# Mutating a nanobody against a Streptomycetaceae PIN domain-containing protein

Target, a PIN domain-containing protein from Streptomycetaceae: MKVVVYDTGMLMALVSQDRRAHTLHKGFVAAGGHQPIVPGPALSQAWRTSPKTAYAWKRLLADVVVYPGARTRVITDQVPRCLSCAGGMTIESWKTIGDMIGTAALPPKKRPDPVDVLAVFVAAAHGGGSVLTSDADDIEAYAATLSGVDVAAVRI

Starting nanobody, numbered sequentially along the chain: QVQLVESGGGLVQPGGSLRLSCVDSRSLDGTLRMNWYRQAPGKERELVAALLYNGNTEYADSVKGRFTISRDNAKNTVYLQMRDLKPEDTAVYYCNLARAIGAGSNPWGQGTQVTVSS

Computed backbone of the complex, before any changes:
Amino acid sequence: MKVVVYDTGMLMALVSQDRRAHTLHKGFVAAGGHQPIVPGPALSQAWRTSPKTAYAWKRLLADVVVYPGARTRVITDQVPRCLSCAGGMTIESWKTIGDMIGTAALPPKKRPDPVDVLAVFVAAAHGGGSVLTSDADDIEAYAATLSGVDVAAVRI
Amino acid sequence: QVQLVESGGGLVQPGGSLRLSCVDSRSLDGTLRMNWYRQAPGKERELVAALLYNGNTEYADSVKGRFTISRDNAKNTVYLQMRDLKPEDTAVYYCNLARAIGAGSNPWGQGTQVTVSS
Repeated sequence: MKVVVYDTGMLMALVSQDRRAHTLHKGFVAAGGHQPIVPGPALSQAWRTSPKTAYAWKRLLADVVVYPGARTRVITDQVPRCLSCAGGMTIESWKTIGDMIGTAALPPKKRPDPVDVLAVFVAAAHGGGSVLTSDADDIEAYAATLSGVDVAAVRI
Repeated sequence: QVQLVESGGGLVQPGGSLRLSCVDSRSLDGTLRMNWYRQAPGKERELVAALLYNGNTEYADSVKGRFTISRDNAKNTVYLQMRDLKPEDTAVYYCNLARAIGAGSNPWGQGTQVTVSS
């Protein structure tokens, strides 16, 4: 089953009420299957406490799974437990991210963003899917470091 | 181009057991997810079992409690132990590894046929 993963740009668009981002999000939630996945560091990059965005954040966080973070959620019969999201990263999975960084074909002098690499890793670990992103070229470069799984970028 | 080699299939009676093997010439280090899929004639390929980088497993509802996925890093081999086989398990079984790029990236081998009939 293909999953969707949100990077920081998608989160920012959703809380800023971007029409296209909301249309995509509603579609993914309505389709069922795996909830959209938010890497924890992407949440940290996007989150700001503000009365203007508090309601948007509350609704968004009710719809998604933050990775890794299964220990911060009560599992219920209404929301199936995702074993791929359960548990944390391991030393070996961090080494794998390092290898992806080291082999990615980025433009000269462009620094890799480990948060975007983690988003690609998460999609691949779930069997493939899409990363919703404002930086599709970088996501595609990280996805190209993988074999045996398809991860695509969706630009927002 | 590296090719995964599946083996261990065959003809078995209902209630029987088989163990499938998937051998890759490469180390299993750096593998994010190891999958077994199956495809019956005229049907879509379906995920049967997965073993994730963190040791967690996933199984299709139709095989839970009967099939077990495992790995042996020393032999670069992924296994699918199938027990209590049923006629509806009849299919070609394929393995697939999602991994960081090394040499070769052929995600599918020829598969191994499992036939369950009385």

All structures and binding effects described here were computed, not measured in a laboratory.

## 1. A100D

The nanobody's Ala100, in CDR3, only grazed target Thr96, Thr145 and Leu146. Aspartate made the modelled interaction much weaker, so the starting design remained the running best. No reliable binding geometry emerged. The new negative charge may have been repelled by the target's nearby Asp99.

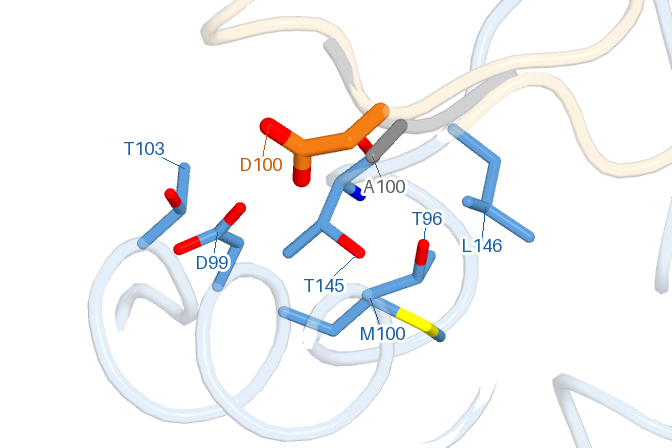
A100D, with the old side chain gray, the new one orange, and target residues, including Asp99 and Thr145, blue. These views use one predicted model apiece and draw its polar contacts as dashes; the discussion ignores those that don't recur across predictions.

## 2. L32P/R33H

In CDR1, Leu32 rested against target Thr96, Phe121 and Leu146, while Arg33 hydrogen-bonded to the target's Ala125 backbone and touched His126 and Gly127. The pair was predicted to impair binding severely. The mutant could not be placed reliably. Proline may have distorted the loop, or histidine may have lacked arginine's reach.

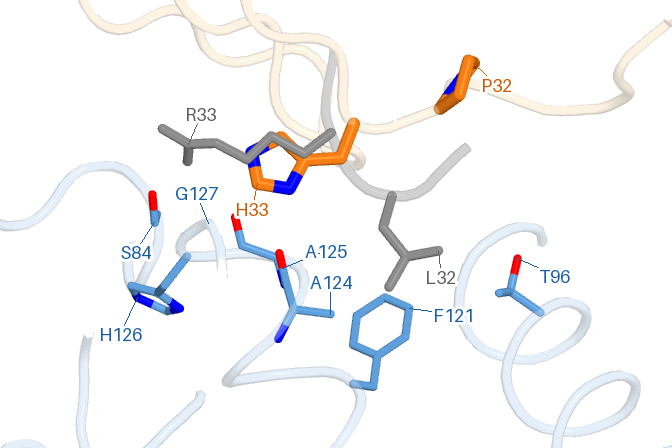
L32P/R33H overlaid on the earlier pose, beside target Phe121, Ala125 and His126.

## 3. A100N

Ala100, lightly touching target Thr96, Thr145 and Leu146, became asparagine. Predicted binding was essentially unchanged, and the mutation was not kept. Asn100 hydrogen-bonded to target Thr103 and the backbones of Asp99 and Thr145, perhaps only repaying the cost of shedding water. Tolerance of this similarly sized, neutral residue suggested that aspartate's problem was charge.

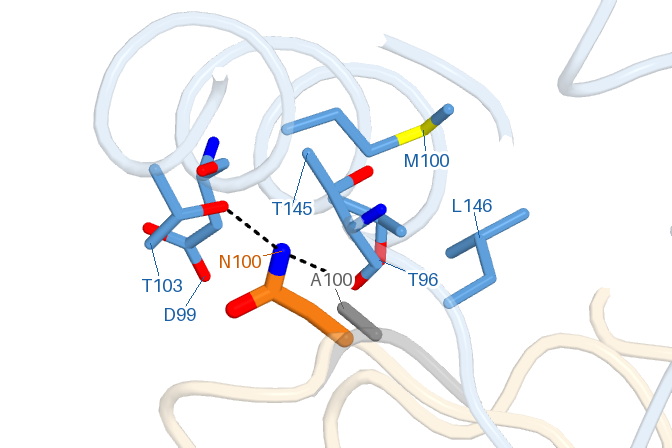
A100N near target Asp99, Thr103 and Thr145.

## 4. L52Y

Leu52 in CDR2 lay against target Ser84. With tyrosine there, the modelled interaction became far weaker. No dependable pose was found, possibly because the ring was too large for the space.

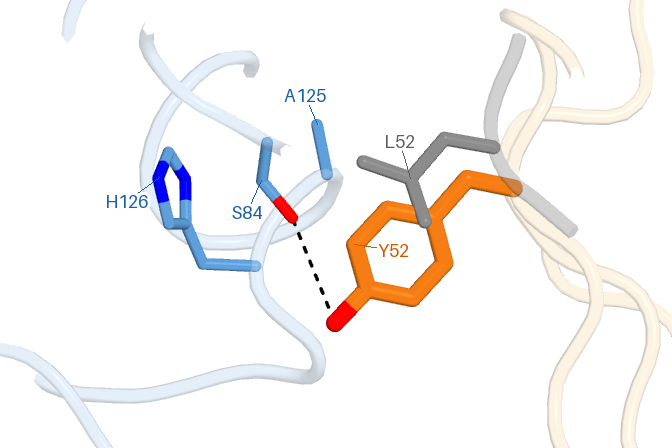
L52Y beside target Ser84, Ala125 and His126.

## 5. L52I/A100G

This mutant altered Leu52, against target Ser84, and Ala100, loosely facing target Thr96, Thr145 and Leu146. It was predicted to improve binding and became the running best.

Ile52 made only faint contact, while the Gly100 backbone hydrogen-bonded to target Thr145. Neighbouring Ile101 gave up its own bond to that residue and settled against target Met100 and Thr103. Glycine's flexibility may have let CDR3 reseat, although neither mutation was tested alone.

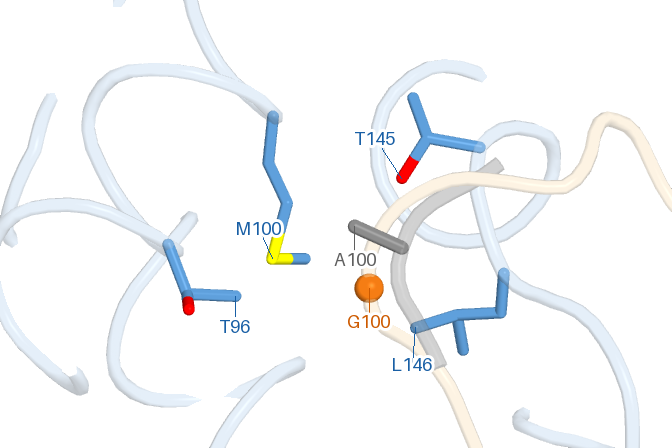
A100G with target Thr96, Met100, Thr145 and Leu146.

## 6. A98K/R99V

In CDR3, Ala98 touched target Val149, and Arg99 shared a backbone hydrogen bond with target Ser147. Replacing both greatly weakened the modelled interaction and left no trustworthy pose. Lysine may have crowded a small nonpolar site, or valine may have disturbed the backbone pairing.

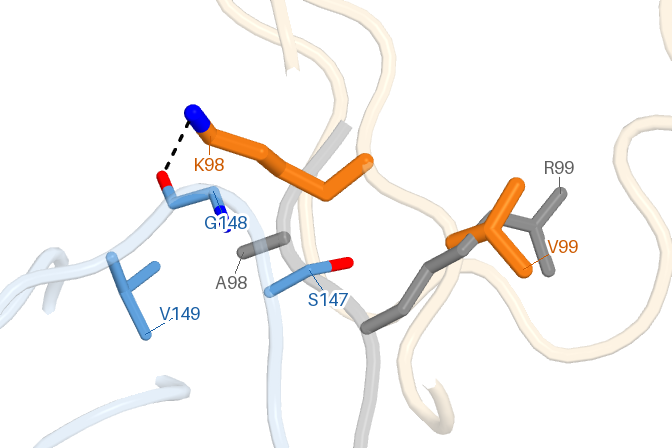
A98K/R99V near target Ser147, Gly148 and Val149.

## 7. R99Y/N106D

Arg99 held target Ser147 through its backbone, and Asn106, also in CDR3, touched target Gly148. The modelled interaction stayed about as strong, leaving the running best in place. Both contacts survived, probably because neither required the original side chain.

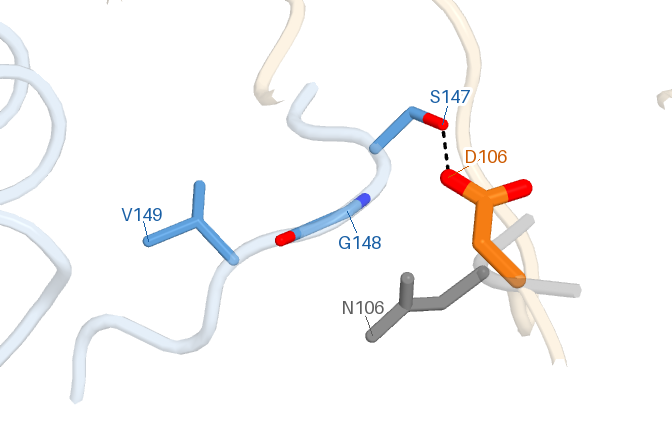
N106D beside target Ser147, Gly148 and Val149.

## 8. N96L/I101N

CDR3's Asn96 hydrogen-bonded to the target's Gly148 backbone, while Ile101 lay against target Asp99, Met100 and Thr103. The mutations made little difference to predicted binding and were dropped. Leu96 touched target Gly148 without the bond, Asn101 made only light contact, and the nanobody's Leu32 regained contact with target Thr96. The contacts did not clearly explain why the losses cost so little.

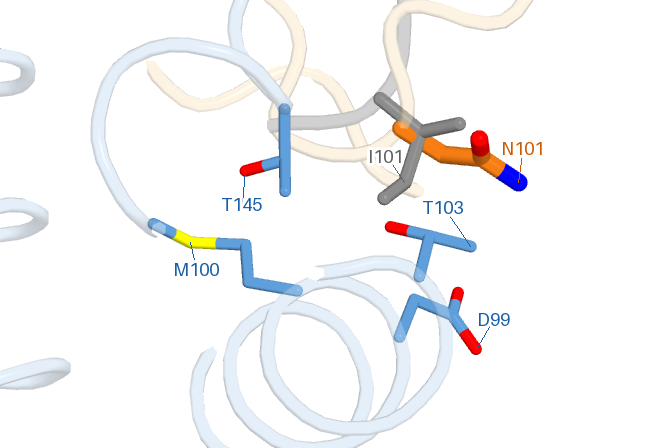
I101N with target Asp99, Met100, Thr103 and Thr145.

## 9. L32I

In the running best, Leu32 touched target Phe121 and Ala124. Isoleucine strengthened the modelled interaction and was carried forward. It kept both contacts and added target Thr96 and Ala125, suggesting that branching nearer the backbone suited this largely nonpolar patch. In CDR2, Asn54 and Asn56 also gained hydrogen bonds to the target's Ala86 backbone.

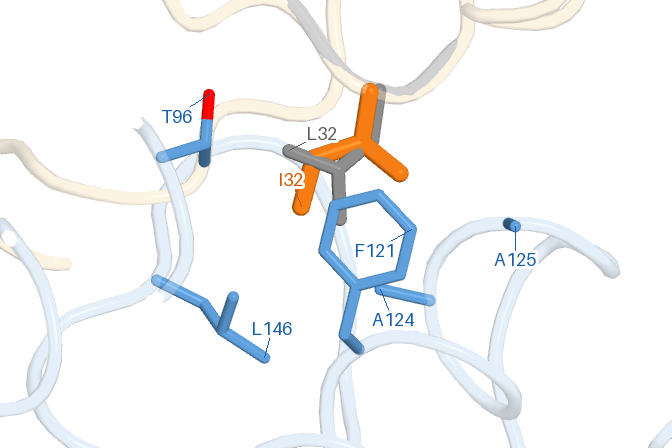
L32I among target Thr96, Phe121, Ala124 and Ala125.

## 10. I32N/G100P

Ile32 covered the patch around target Phe121, and Gly100 hydrogen-bonded to target Thr145. These mutations were predicted to impair binding sharply. Asn32 bonded to the backbones of target Phe121 and Ala125, while Pro100 touched target Thr96 and Leu146 but lost the Thr145 bond. Burying a polar amide may have been costly, as may stiffening CDR3 with proline, which has no backbone NH.

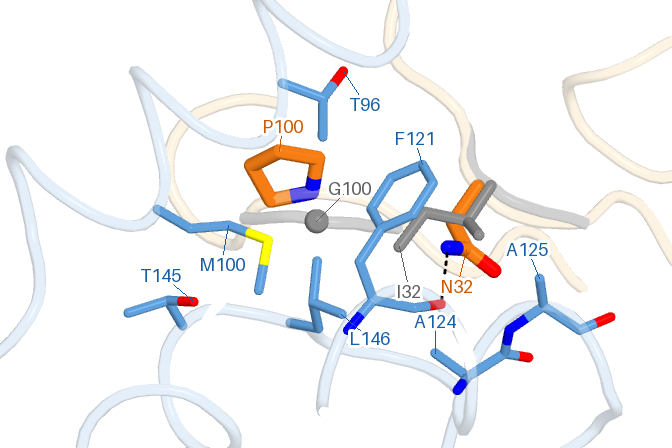
I32N/G100P near target Thr96, Phe121, Ala125 and Thr145.

## 11. G30R/R33Y

Gly30 in CDR1 brushed target Thr96, while Arg33 bonded to the target's Ala125 backbone. The modelled interaction got much weaker.

Arg30 formed salt bridges with target Glu92 and Asp99 but approached the positively charged Lys95. Tyr33 stayed in contact without the Ala125 bond, and CDR2 lost hydrogen bonds to target Ser84 and Ala86. These penalties plausibly outweighed the salt bridges, which often contribute little on exposed surfaces.

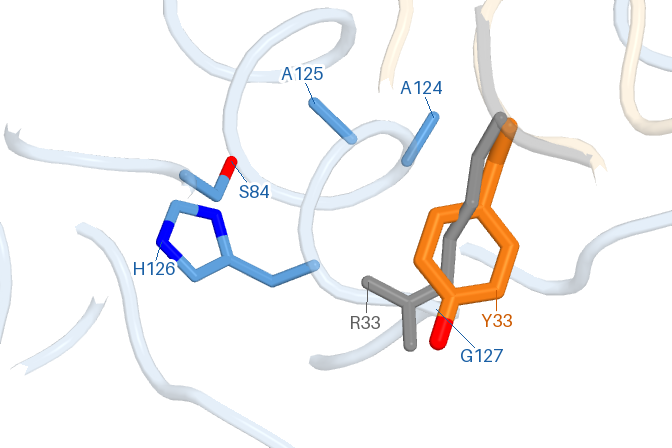
R33Y beside target Ala125, His126 and Gly127.

## 12. Y53F/G100A

Tyr53 in CDR2 hydrogen-bonded to target Tyr67 and nestled against Met89, Ser93, Phe121 and Ala125. The nanobody's Gly100 bonded to target Thr145. Predicted binding held roughly steady, and the running best stood.

Phe53 lost the hydrogen bond but retained the packing. With alanine restored, the nanobody's Ile101 left target Asp99, Met100 and Thr103 and bonded to Thr145 again, supporting the idea that glycine had reseated the loop.

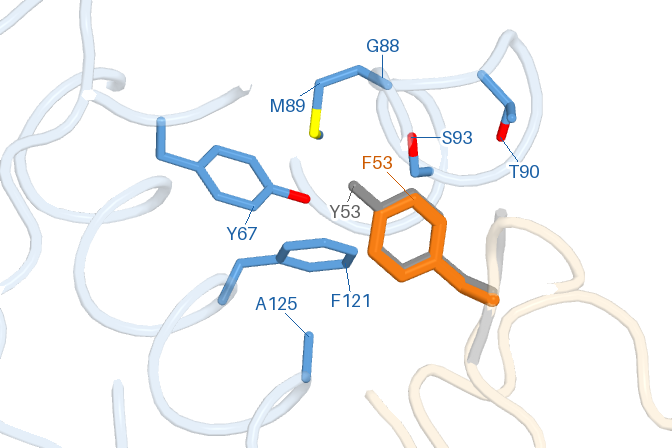
Y53F with target Tyr67, Met89, Ser93 and Phe121.

## 13. Y53F/R99Y

Tyr53, bonded to target Tyr67, was now mutated alongside Arg99, the backbone partner of target Ser147. The modelled interaction grew stronger, making this the running best.

Phe53 kept the ring contacts and Tyr99 the backbone bond, while the nanobody's Arg26 and Ser105 gained hydrogen bonds to target Ser147. The benefit may have come indirectly, through loop rearrangement. Each mutation had earlier appeared in a neutral pair, so neither could be credited alone.

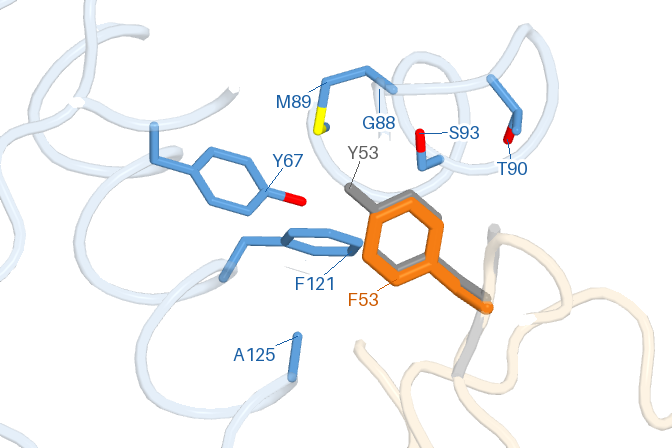
Y53F among target Tyr67, Met89, Phe121 and Ala125.

## 14. I32S/G102Y

Ile32 contacted target Phe121, Ala124 and Ala125, and Gly102 in CDR3 paired with the target's Thr145 backbone. A large loss of binding was predicted, with no convincing placement of the nanobody. Serine probably covered the nonpolar patch poorly, and tyrosine may have disrupted a loop shape that needed glycine.

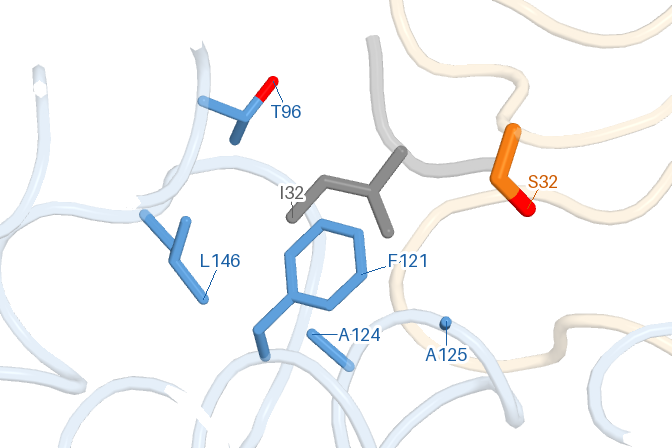
I32S near target Phe121, Ala124 and Ala125.

## 15. F53L/N56T

Phe53 sat against target Met89, Ser93, Phe121 and Ala125, while Asn56 touched target Leu83 and bonded to its backbone. The pair was predicted to impair binding and was discarded.

Leu53 reached target Glu92 but lost Met89 and Ala125, and Thr56 touched target Leu83 without the bond. CDR3 also lost backbone bonds to target Ala144, Thr145 and Leu146. The smaller side chains may have shifted the nanobody in a way that new hydrogen bonds from its Asn54 could not offset.

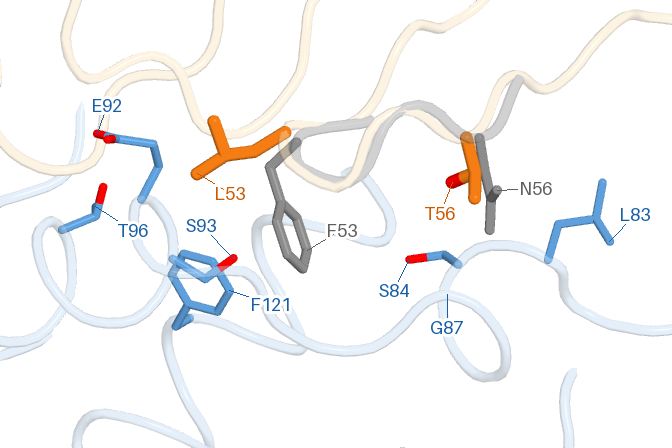
F53L/N56T beside target Leu83, Glu92, Ser93 and Phe121.

## What the predictions favored

Mutant 13, carrying L32I/L52I/Y53F/R99Y/A100G, was the overall best, with a far stronger modelled interaction than the starting design.

Final nanobody: QVQLVESGGGLVQPGGSLRLSCVDSRSLDGTIRMNWYRQAPGKERELVAALIFNGNTEYADSVKGRFTISRDNAKNTVYLQMRDLKPEDTAVYYCNLAYGIGAGSNPWGQGTQVTVSS

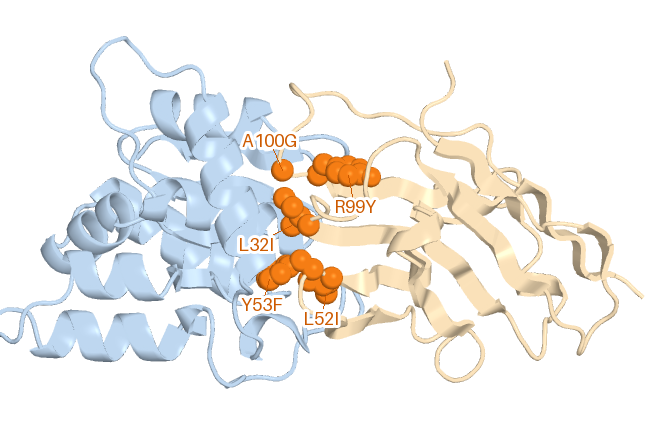
The final complex, with the target pale blue, the nanobody pale orange and the mutated side chains as orange spheres.

The predictions favored nonpolar cover for the target's Phe121 and Ala125, supplied by isoleucine at nanobody position 32 and an aromatic ring at 53. Nearby, the nanobody's Arg33 and Asn56 provided hydrogen bonds to the target backbone.

In CDR3, they favored a flexible loop whose backbone bonded along target Ala144 to Gly148, with small residues at nanobody positions 98, 100 and 102. Positions 96, 99, 101 and 106 tolerated some change.

The models argued against negative charge at 100 and a bulky ring at 52. Paired mutations also cautioned, less conclusively, against polar residues at 32, proline at 32 or 100, lysine at 98 and replacing Arg33. Extra hydrogen bonds or salt bridges did not guarantee stronger predicted binding.